# Fitting a nanobody to a strand-rich surface

A surface built mostly from β-strands poses an awkward chemical problem. Here, small greasy side chains lie among polar and charged ones, so a binder must cover the former without depriving the latter of hydrogen bonds. The target is a TonB-dependent receptor plug domain-containing protein from Hymenobacter sp. APR13, and the binder is a 122-residue nanobody.

Target sequence: MGPRQAPGTIQLSQDLVLLANQTIAVRDLKSIVVTSDQYAGAVRGRGVSSGAGNIVLTYKSAAREAAFPVVIQSAQELQLLRDLSAYWRSQQVTALVMD

Starting nanobody: QVQLQESGGGLVQAGGSLRLSCAASGTLYRIILMGWYRQAPGKERELVASIIGGVITNYADSVKGRFTISRDNAKNTVYLQMNSLKPEDTAVYYCAVADKNRRNIYEVYDYWGQGTQVTVSS

Predicted complex (target, then binder):
């Protein structure tokens, strides 16, 4: 267990979903869906987006799901996530970012 | 608090169809995940189908091609259309939801329905 067990401590790569207390291999996943309120500080009409959302995972080997809260901190992070999502789709993983 | 109301269960002959509905009431900020689980006697509860963000669907292998999950976002209602039913589909079916504000890292769903019985006779 690391000191970053709280929500929002999630790192994503082409091959891994890194959480504060566990690592999930993308090769084990059927789908990865990220929802969010855009990114923190984004202007939206007369308000400001929180960047808050969830990453929802489903697994290949069983009809199981996992979901973890996330906060997307910037436009750059959101774009990197969209690029990563495109990579996952190229690898036969259903992937979507909904902001 | 959120209340979930399942409906549409019952007795049906093999090969038949049923449509389950689950309406969510109460103050939800935004539902991000809705799903159907089932539990047959002596078995563990298993995921049947889920819909993520109102768009992305996931199905257990045993129901693919026969069951369809859908959502009416305006009514916060999820449906499970169950076609070509088999005796092994006999179970209590439970609706579950997670909203956008969930912060629990141990539980996927925040709220569960009471369940509705589906019985498929041969």
């Amino acid at each position: 267990m690391g000191p970053r067990q709280a929500p929002g401590t999630i790192q994503l790569s082409q091959d891994l979903v890194l959480l504060a207390n566990q690592t999930i291999a993308v090769r084990d996943l059927k789908s990865i869906v990220v929802t969010s309120d855009q990114y923190a500080g984004a202007v939206r009409g007369r308000g400001v987006s929180s960047g808050a959302g969830n990453i929802v995972l489903t697994y290949k080997s069983a009809a199981r799901e996992a979901a973890f809260p996330v906060v997307i901190q910037s436009a750059q992070e959101l774009q990197l996530l969209r690029d990563l999502s495109a990579y996952w789709r190229s690898q036969q993983v259903t992937a979507l970012v909904m902001d | 608090q959120v209340q979930l109301q399942e409906s549409g269960g019952g007795l049906v002959q093999a090969g038949g169809s049923l449509r389950l509905s689950c309406a969510a009431s109460g103050t939800l900020y935004r539902i991000i995940l809705m799903g159907w689980y089932r539990q047959a006697p002596g078995k563990e509860r298993e995921l049947v189908a889920s819909i993520i963000g109102g768009v992305i669907t996931n199905y257990a292998d045993s129901v693919k091609g026969r069951f369809t999950i859908s959502r009416d976002n305006a009514k916060n209602t999820v449906y499970l259309q169950m076609n070509s039913l088999k005796p092994e589909d006999t179970a209590v079916y439970y609706c579950a939801v997670a909203d956008k504000n969930r912060r629990n890292i141990y539980e996927v769903y925040d709220y569960w329905g009471q369940g509705t019985q589906v019985t498929v006779s041969s």

Every structure and every verdict on binding below is computed, not measured. Residues are numbered sequentially along each chain, with no antibody numbering scheme. Each design makes one or more swaps in the best nanobody so far, called the incumbent, and CDR1, CDR2 and CDR3 are the nanobody's binding loops.

## Design 1: R103W

The binder's R103, in CDR3, makes no lasting contact with the target. Should a tryptophan here be considered a predicted downgrade from the starting nanobody?

Result: Yes, a downgrade. The variant cannot be placed reliably on the target. Since arginine had no steady partner, the contacts leave this unexplained.

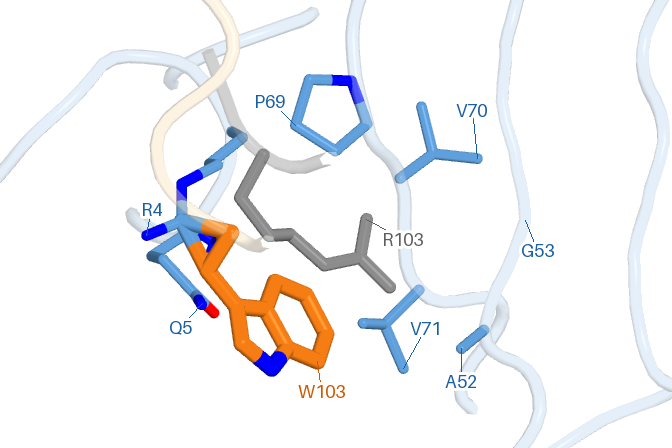
R103W near the target's A52, G53, P69 and V70, with the old side chain gray, the new one orange and target residues blue. These views use one predicted model apiece and draw its polar contacts as dashes; a bond that most other predictions lack is treated as absent in the text.

## Design 2: I31V + R102P + I105P

The binder's I31, in CDR1, has no steady partner. In CDR3, R102 hydrogen-bonds to the target's N54 and A67 backbone, while I105 rests on the target's P69. Is this variant predicted to bind worse than the incumbent?

Result: Yes, far worse. No dependable binding position emerges. Proline cannot supply arginine's hydrogen bonds and restricts the backbone, but no swap can be blamed individually.

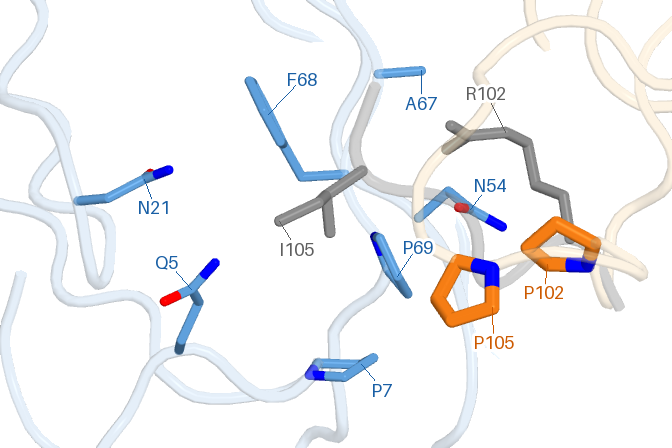
R102P and I105P, overlaid on the earlier pose, near the target's N54, A67 and P69.

## Design 3: L33F + N58G + V108I

The binder's L33 (CDR1) meets the target's V56. Its N58 (CDR2) hydrogen-bonds to the target's K30 and touches T58, and its V108 (CDR3) lies against the target's E65 and A66. Would these swaps change predicted binding?

Result: Yes, it becomes much weaker, and the placement is uncertain. Added bulk, the missing asparagine amide or both could be responsible.

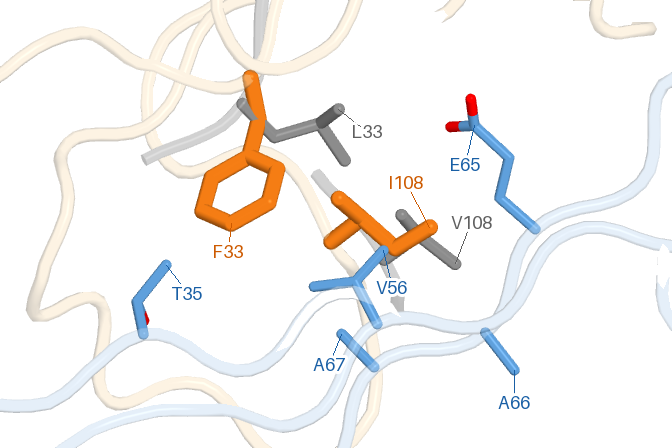
V108I and L33F near the target's V56, E65 and A66.

## Design 4: R103G

Glycine removes the side chain of the binder's R103, which has no regular target contact. Is this a predicted gain in affinity?

Result: No, predicted affinity falls. Glycine finds no partner either, and the nanobody shifts. Its K100 loses a backbone hydrogen bond to the target's N54, and its R102 no longer presses against that residue. Extra flexibility may unsettle this version of CDR3.

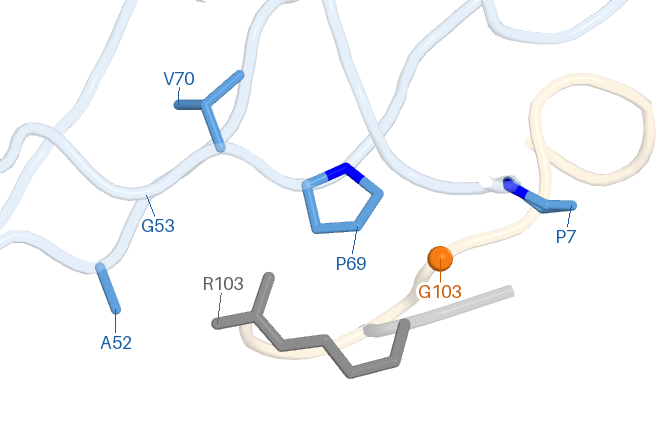
R103G near the target's A52, G53, P69 and V70.

## Design 5: N58H

The binder's N58 hydrogen-bonds to the target's K30 and leans on T58. Should histidine in its place count as a predicted downgrade?

Result: Yes, a downgrade. H58 touches both target residues, but the hydrogen bond is gone. The ring probably fills the space without matching the amide's geometry.

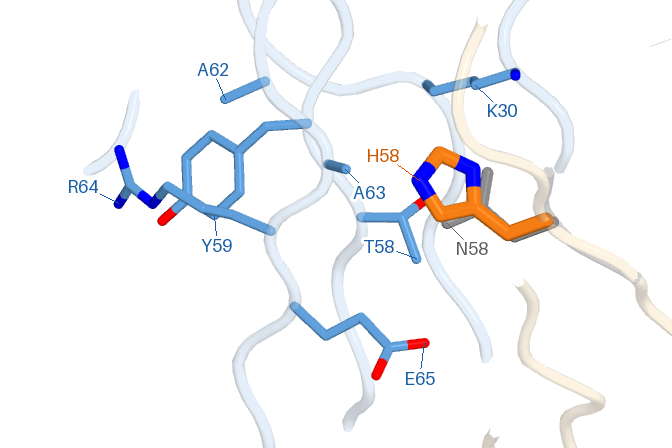
N58H near the target's K30, T58 and R64.

## Design 6: D99N

The binder's D99, in CDR3, only grazes the target's N54. Asparagine keeps its shape but removes its charge. Is the variant expected to bind worse than the incumbent?

Result: Yes, worse, with no trustworthy pose. So faint a contact hardly explains the loss, and the aspartate may instead help shape its own loop.

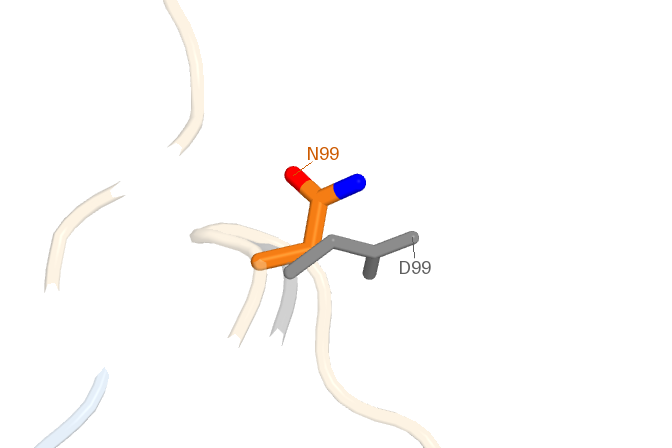
D99N, with no target residue close enough to draw.

## Design 7: V55Y

The binder's V55, in CDR2, just brushes the target's M98. Would tyrosine make any difference to predicted binding?

Result: Yes, it becomes stronger, and this design is the new incumbent. Y55 has no steady contact itself, but the nanobody moves. Its I32 and K100 now reach the target's M98, and its T57 backbone hydrogen-bonds to the target's K30. Meanwhile, the binder's I32, I52 and I56 give up contacts with the target's N54, V56 and V33, respectively. The benefit seems to come indirectly, through the new seating.

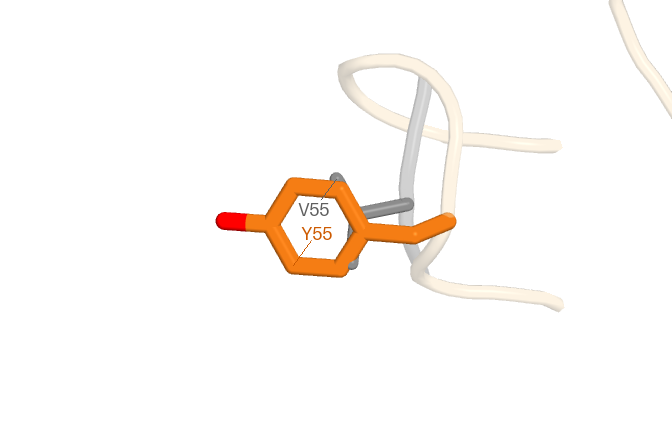
V55Y, with the old binder overlaid on the new pose and no target residue close enough to draw.

## Design 8: R30K + S50L + Y59W

The binder's R30 (CDR1) lies against the target's M98. In CDR2, S50 hydrogen-bonds to the target's E65, and Y59 skims the target's K30. Do these swaps raise predicted affinity?

Result: No, they reduce it greatly, and the complex cannot be modelled with confidence. Leucine cannot hydrogen-bond to glutamate as serine does, a plausible cause that this combination does not isolate.

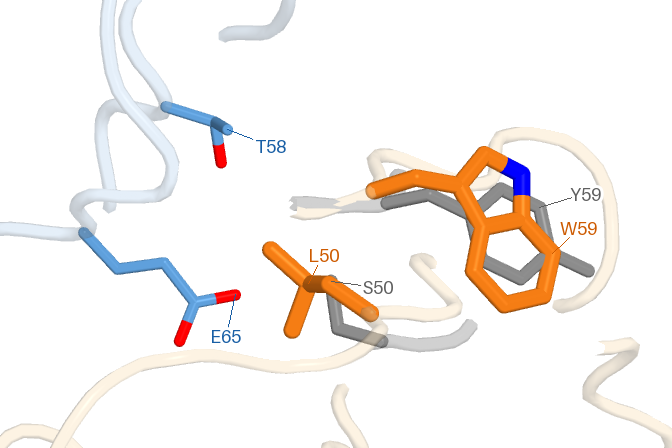
S50L and Y59W, overlaid on the earlier pose, near the target's T58 and E65.

## Design 9: R103W

In the incumbent carrying Y55, the binder's R103 still lacks a regular partner. Is tryptophan a predicted downgrade in this setting?

Result: Yes, a large one. The nanobody's position is again unresolved. The contacts offer no reason, though this version of CDR3 may accommodate the big ring poorly.

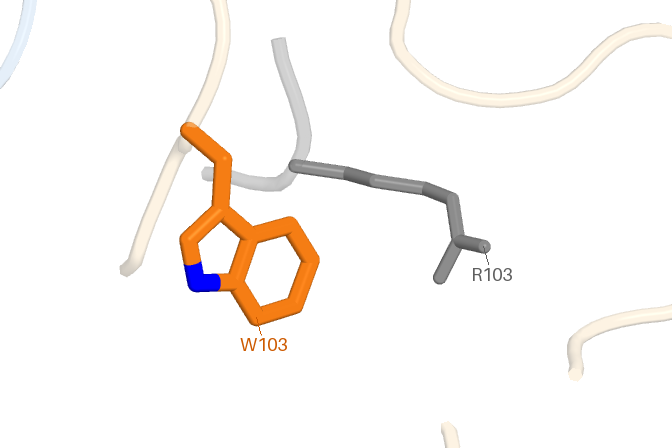
R103W, overlaid on the earlier pose, with no target residue close enough to draw.

## Design 10: Y106E

The binder's Y106, in CDR3, rests against the target's P69. Is a glutamate variant predicted to bind worse than the incumbent?

Result: Yes, far worse. E106 makes no lasting contact, and the pose changes. The binder's I32 and K100 leave the target's M98, and K100 loses a hydrogen bond to the target's D99 backbone. Aromatic rings sit well against proline, so a charged replacement probably removes a support for this pose.

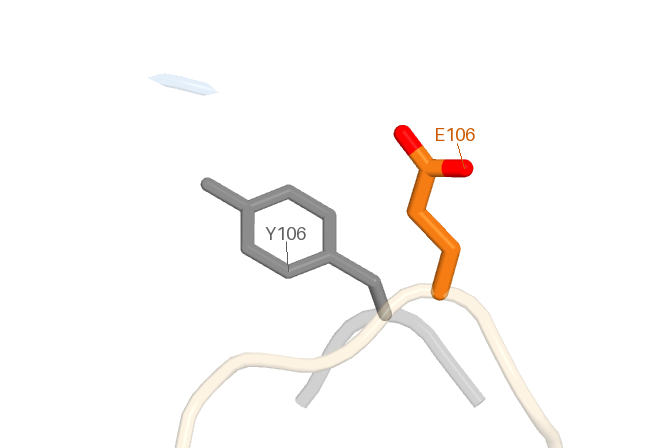
Y106E, with the old binder overlaid on the new pose and no target residue close enough to draw.

## Design 11: N58Q + R102M + Y109H

The binder's N58 now touches the target's K30 and T58. In CDR3, R102 meets the target's T35 and hydrogen-bonds to N54, while Y109 lies against the target's E65 and hydrogen-bonds to it. Would these swaps alter predicted binding?

Result: Yes, it becomes far weaker, with no credible placement. The swaps disturb polar side chains across the interface, and their effects cannot be separated.

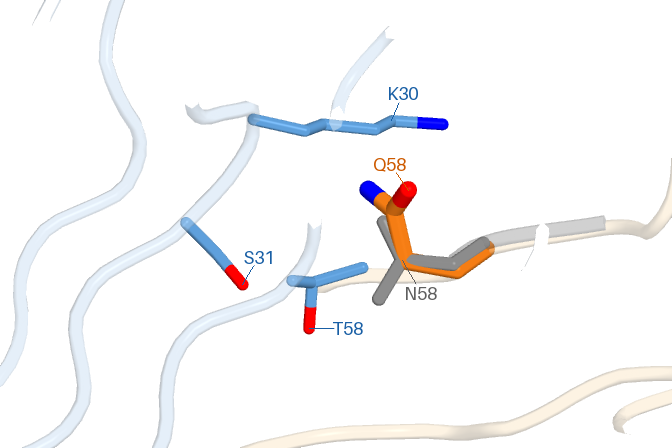
N58Q, overlaid on the earlier pose, near the target's K30, S31 and T58.

## Design 12: A98R + K100N + I105P

All three swaps lie in CDR3, where A98 has no steady partner. The binder's K100 touches the target's M98 and D99 and hydrogen-bonds to the backbone of S36 and D99, but sits near the target's like-charged R44. The binder's I105 contacts the target's G53 and P69, and its backbone hydrogen-bonds to N54. Is this combination a predicted gain in affinity?

Result: Yes, predicted affinity improves, and all three swaps enter the incumbent. In a shifted pose, R98 hydrogen-bonds to the target's N54 and lies against A67. N100 hydrogen-bonds to the target's T35 and N54, and P105 keeps the contact with P69.

Elsewhere, the binder's I52 regains the target's V56, and its R103 reaches the target's A52 and G53. The binder's R102 and E107 lose hydrogen bonds to N54, and its Y106 leaves P69. The new polar network and relief of charge repulsion may explain the gain, but no single swap can claim it.

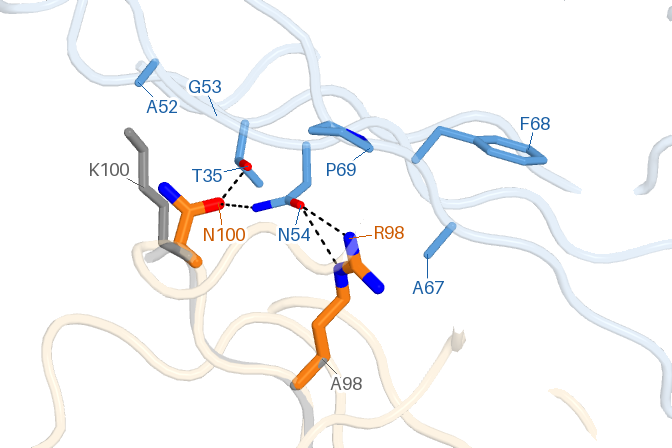
K100N and A98R near the target's T35, N54 and A67, with the old binder overlaid on the new pose.

## Design 13: R103W

The binder's R103 now touches the target's A52, G53 and P69 and hydrogen-bonds to the backbone of G53 and V70. Should tryptophan be considered a predicted downgrade here?

Result: No, essentially a lateral move, so the incumbent stays. W103 settles against the target's P7, P69, V70 and V71. Nonpolar contact apparently offsets the lost hydrogen bonds, an option the earlier loop may not have offered.

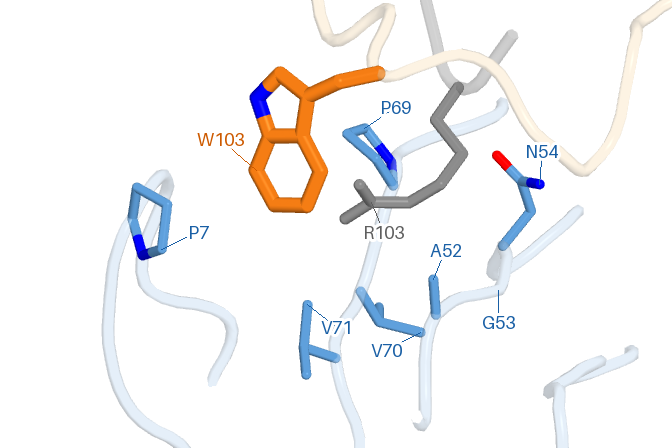
R103W near the target's P7, P69, V70 and V71.

## Design 14: I32F + L33F + S50Y

In CDR1, the binder's I32 contacts the target's T35 and M98, and its L33 contacts the target's V56. The binder's S50 hydrogen-bonds to the target's E65. With aromatic rings at all three positions, is binding predicted to be worse?

Result: Yes, far worse, and no reliable complex is obtained. Together, the rings may crowd a surface that smaller side chains already reach.

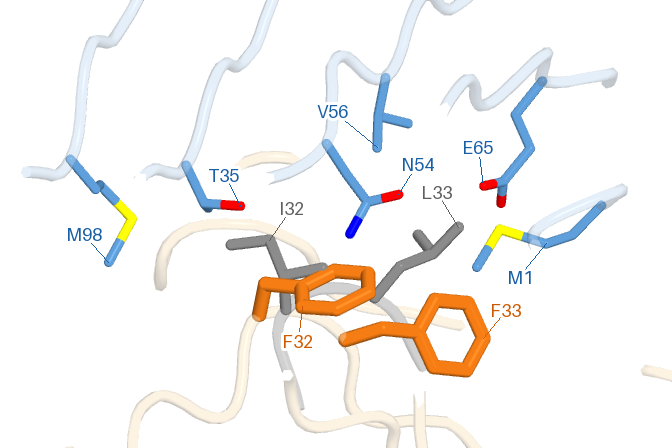
I32F and L33F near the target's T35, V56 and M98.

## Design 15: Y109R

The binder's Y109 lies against the target's E65 and hydrogen-bonds to it. Would arginine, opposite in charge to glutamate, change predicted binding?

Result: Yes, it becomes much weaker, with the pose left in doubt. Tyrosine's rigid ring probably positions its hydroxyl in a way that a flexible, charged chain cannot imitate.

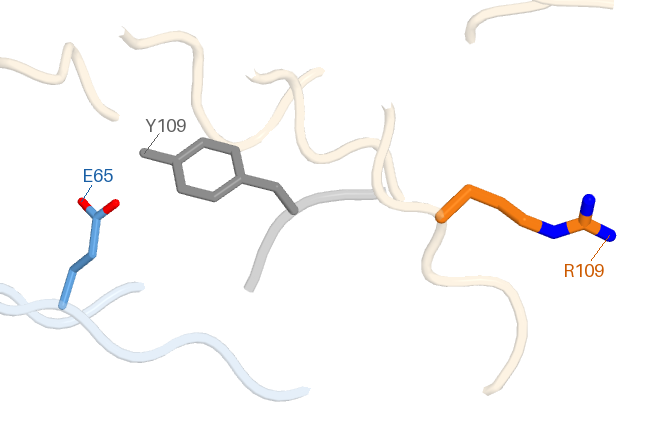
Y109R, overlaid on the earlier pose, near the target's E65.

## Design 16: D99L

The binder's D99 has only glancing contact with the target's N54. Is leucine a predicted affinity-raising swap?

Result: No, it lowers predicted affinity. L99 grazes N54 just as lightly, but the binder's N100 loses hydrogen bonds to the target's T35 and N54, and its T57 loses the backbone bond to K30. Together with D99N, this suggests that the carboxylate helps organize CDR3.

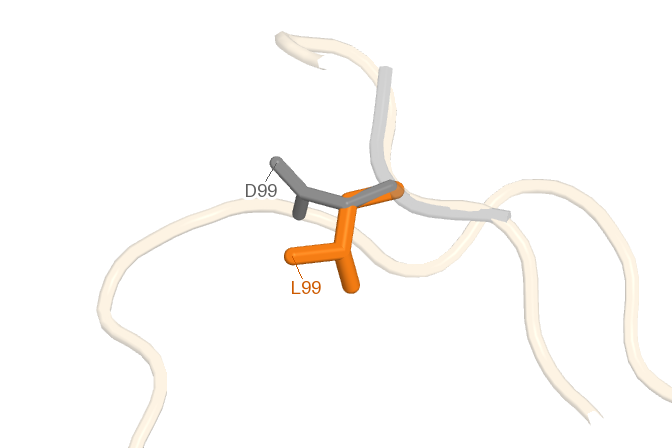
D99L, with no target residue near enough to be shown.

## Design 17: S50Q

The binder's S50 hydrogen-bonds to the target's E65. Glutamine is also polar, but longer. Should it be considered a predicted downgrade?

Result: Yes, a severe one, with no convincing placement. Polarity alone seems insufficient, and the space may admit only a short side chain. The leucine and tyrosine variants fit that reading, although they carried other swaps.

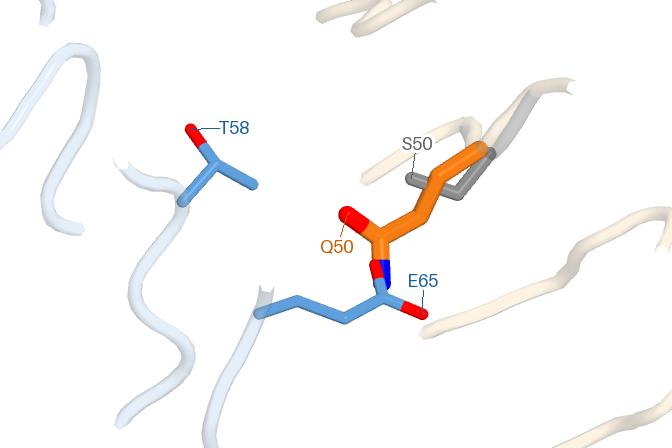
S50Q, overlaid on the earlier pose, near the target's T58 and E65.

## Design 18: R103G

The incumbent's R103 touches the target's A52, G53 and P69, with hydrogen bonds to the G53 and V70 backbone. Is a glycine variant predicted to bind worse?

Result: No, it is predicted to bind better and becomes the incumbent. G103 only brushes the target's P69, but CDR1 gains hydrogen bonds, from the binder's Y29 to the target's D37 and from its R30 to the target's M98 backbone. Glycine hurt the starting nanobody, so its freedom may help only in the remodelled CDR3, perhaps by letting CDR1 settle closer.

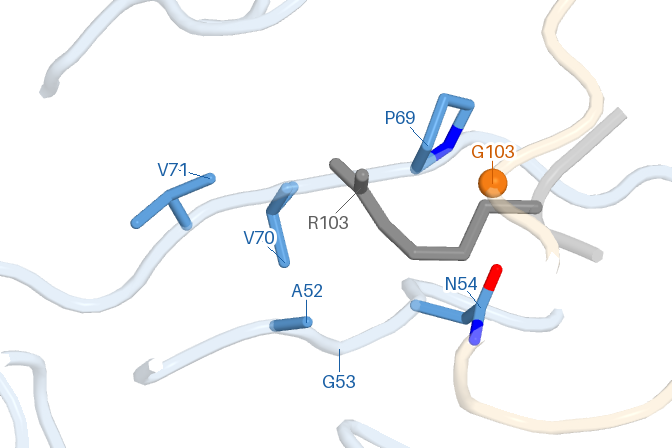
R103G near the target's A52, G53, P69 and V70.

## Design 19: Y109H

The binder's Y109 both touches and hydrogen-bonds to the target's E65. Would histidine, a smaller polar ring, leave predicted binding any different?

Result: Yes, it becomes weaker. H109 scarcely reaches E65, and the binder's Y29 loses its hydrogen bond to the target's D37. Histidine is probably too short to stand in for tyrosine.

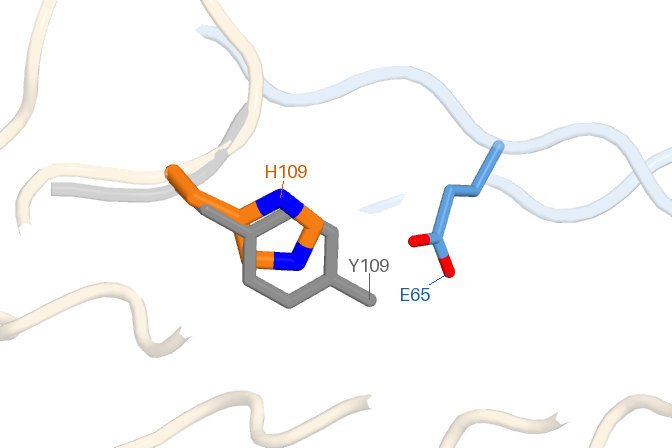
Y109H near the target's E65.

## The resulting nanobody

Design 18 is the best overall, carrying V55Y + A98R + K100N + R103G + I105P. It is predicted to bind far better than the starting nanobody, and its interface is modelled with confidence.

Final sequence: QVQLQESGGGLVQAGGSLRLSCAASGTLYRIILMGWYRQAPGKERELVASIIGGYITNYADSVKGRFTISRDNAKNTVYLQMNSLKPEDTAVYYCAVRDNNRGNPYEVYDYWGQGTQVTVSS

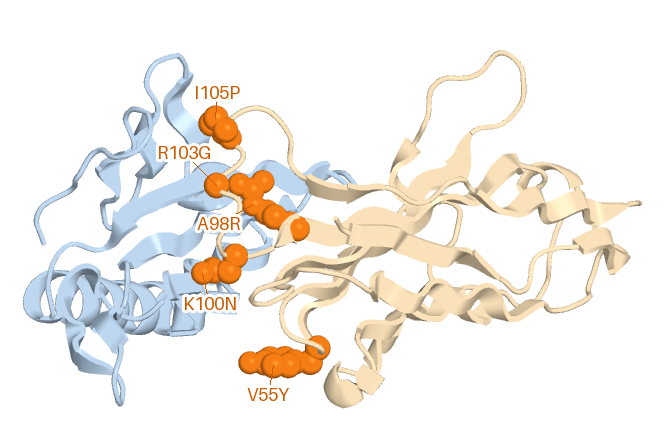
The whole final complex, with the target pale blue, the binder pale orange and side chains that differ from the start as orange spheres.

## What this target wants

The predictions favor hydrogen-bond donors of the right length around the target's E65, supplied by the binder's framework Y37, small S50 and aromatic Y109. Around the target's N54 and T35, they favor the polar pair R98 and N100, introduced together with P105 against the target's P69. The binder's Y29 and R30 extend the network to the target's D37 and R44 and the backbone of S36 and M98.

Nonpolar side chains complete the modelled fit. The binder's I52 covers the target's V33 and V56, its Y55 ends up against L96, and its I32, L47, I56 and V108 meet neighboring strand and loop residues. Aspartate at binder position 99 is preferred despite its minimal contact, and asparagine at 58 fared better than histidine.

The predictions discourage enlarging the binder's S50, shortening Y109 or trading it for arginine, and adding several aromatic rings at once at 32, 33 and 50. Glutamate at 106 was also costly while tyrosine there rested on the target's P69. Binder position 103 has to be judged with its neighbors, since the predictions favor glycine there only once CDR3 has been remodelled.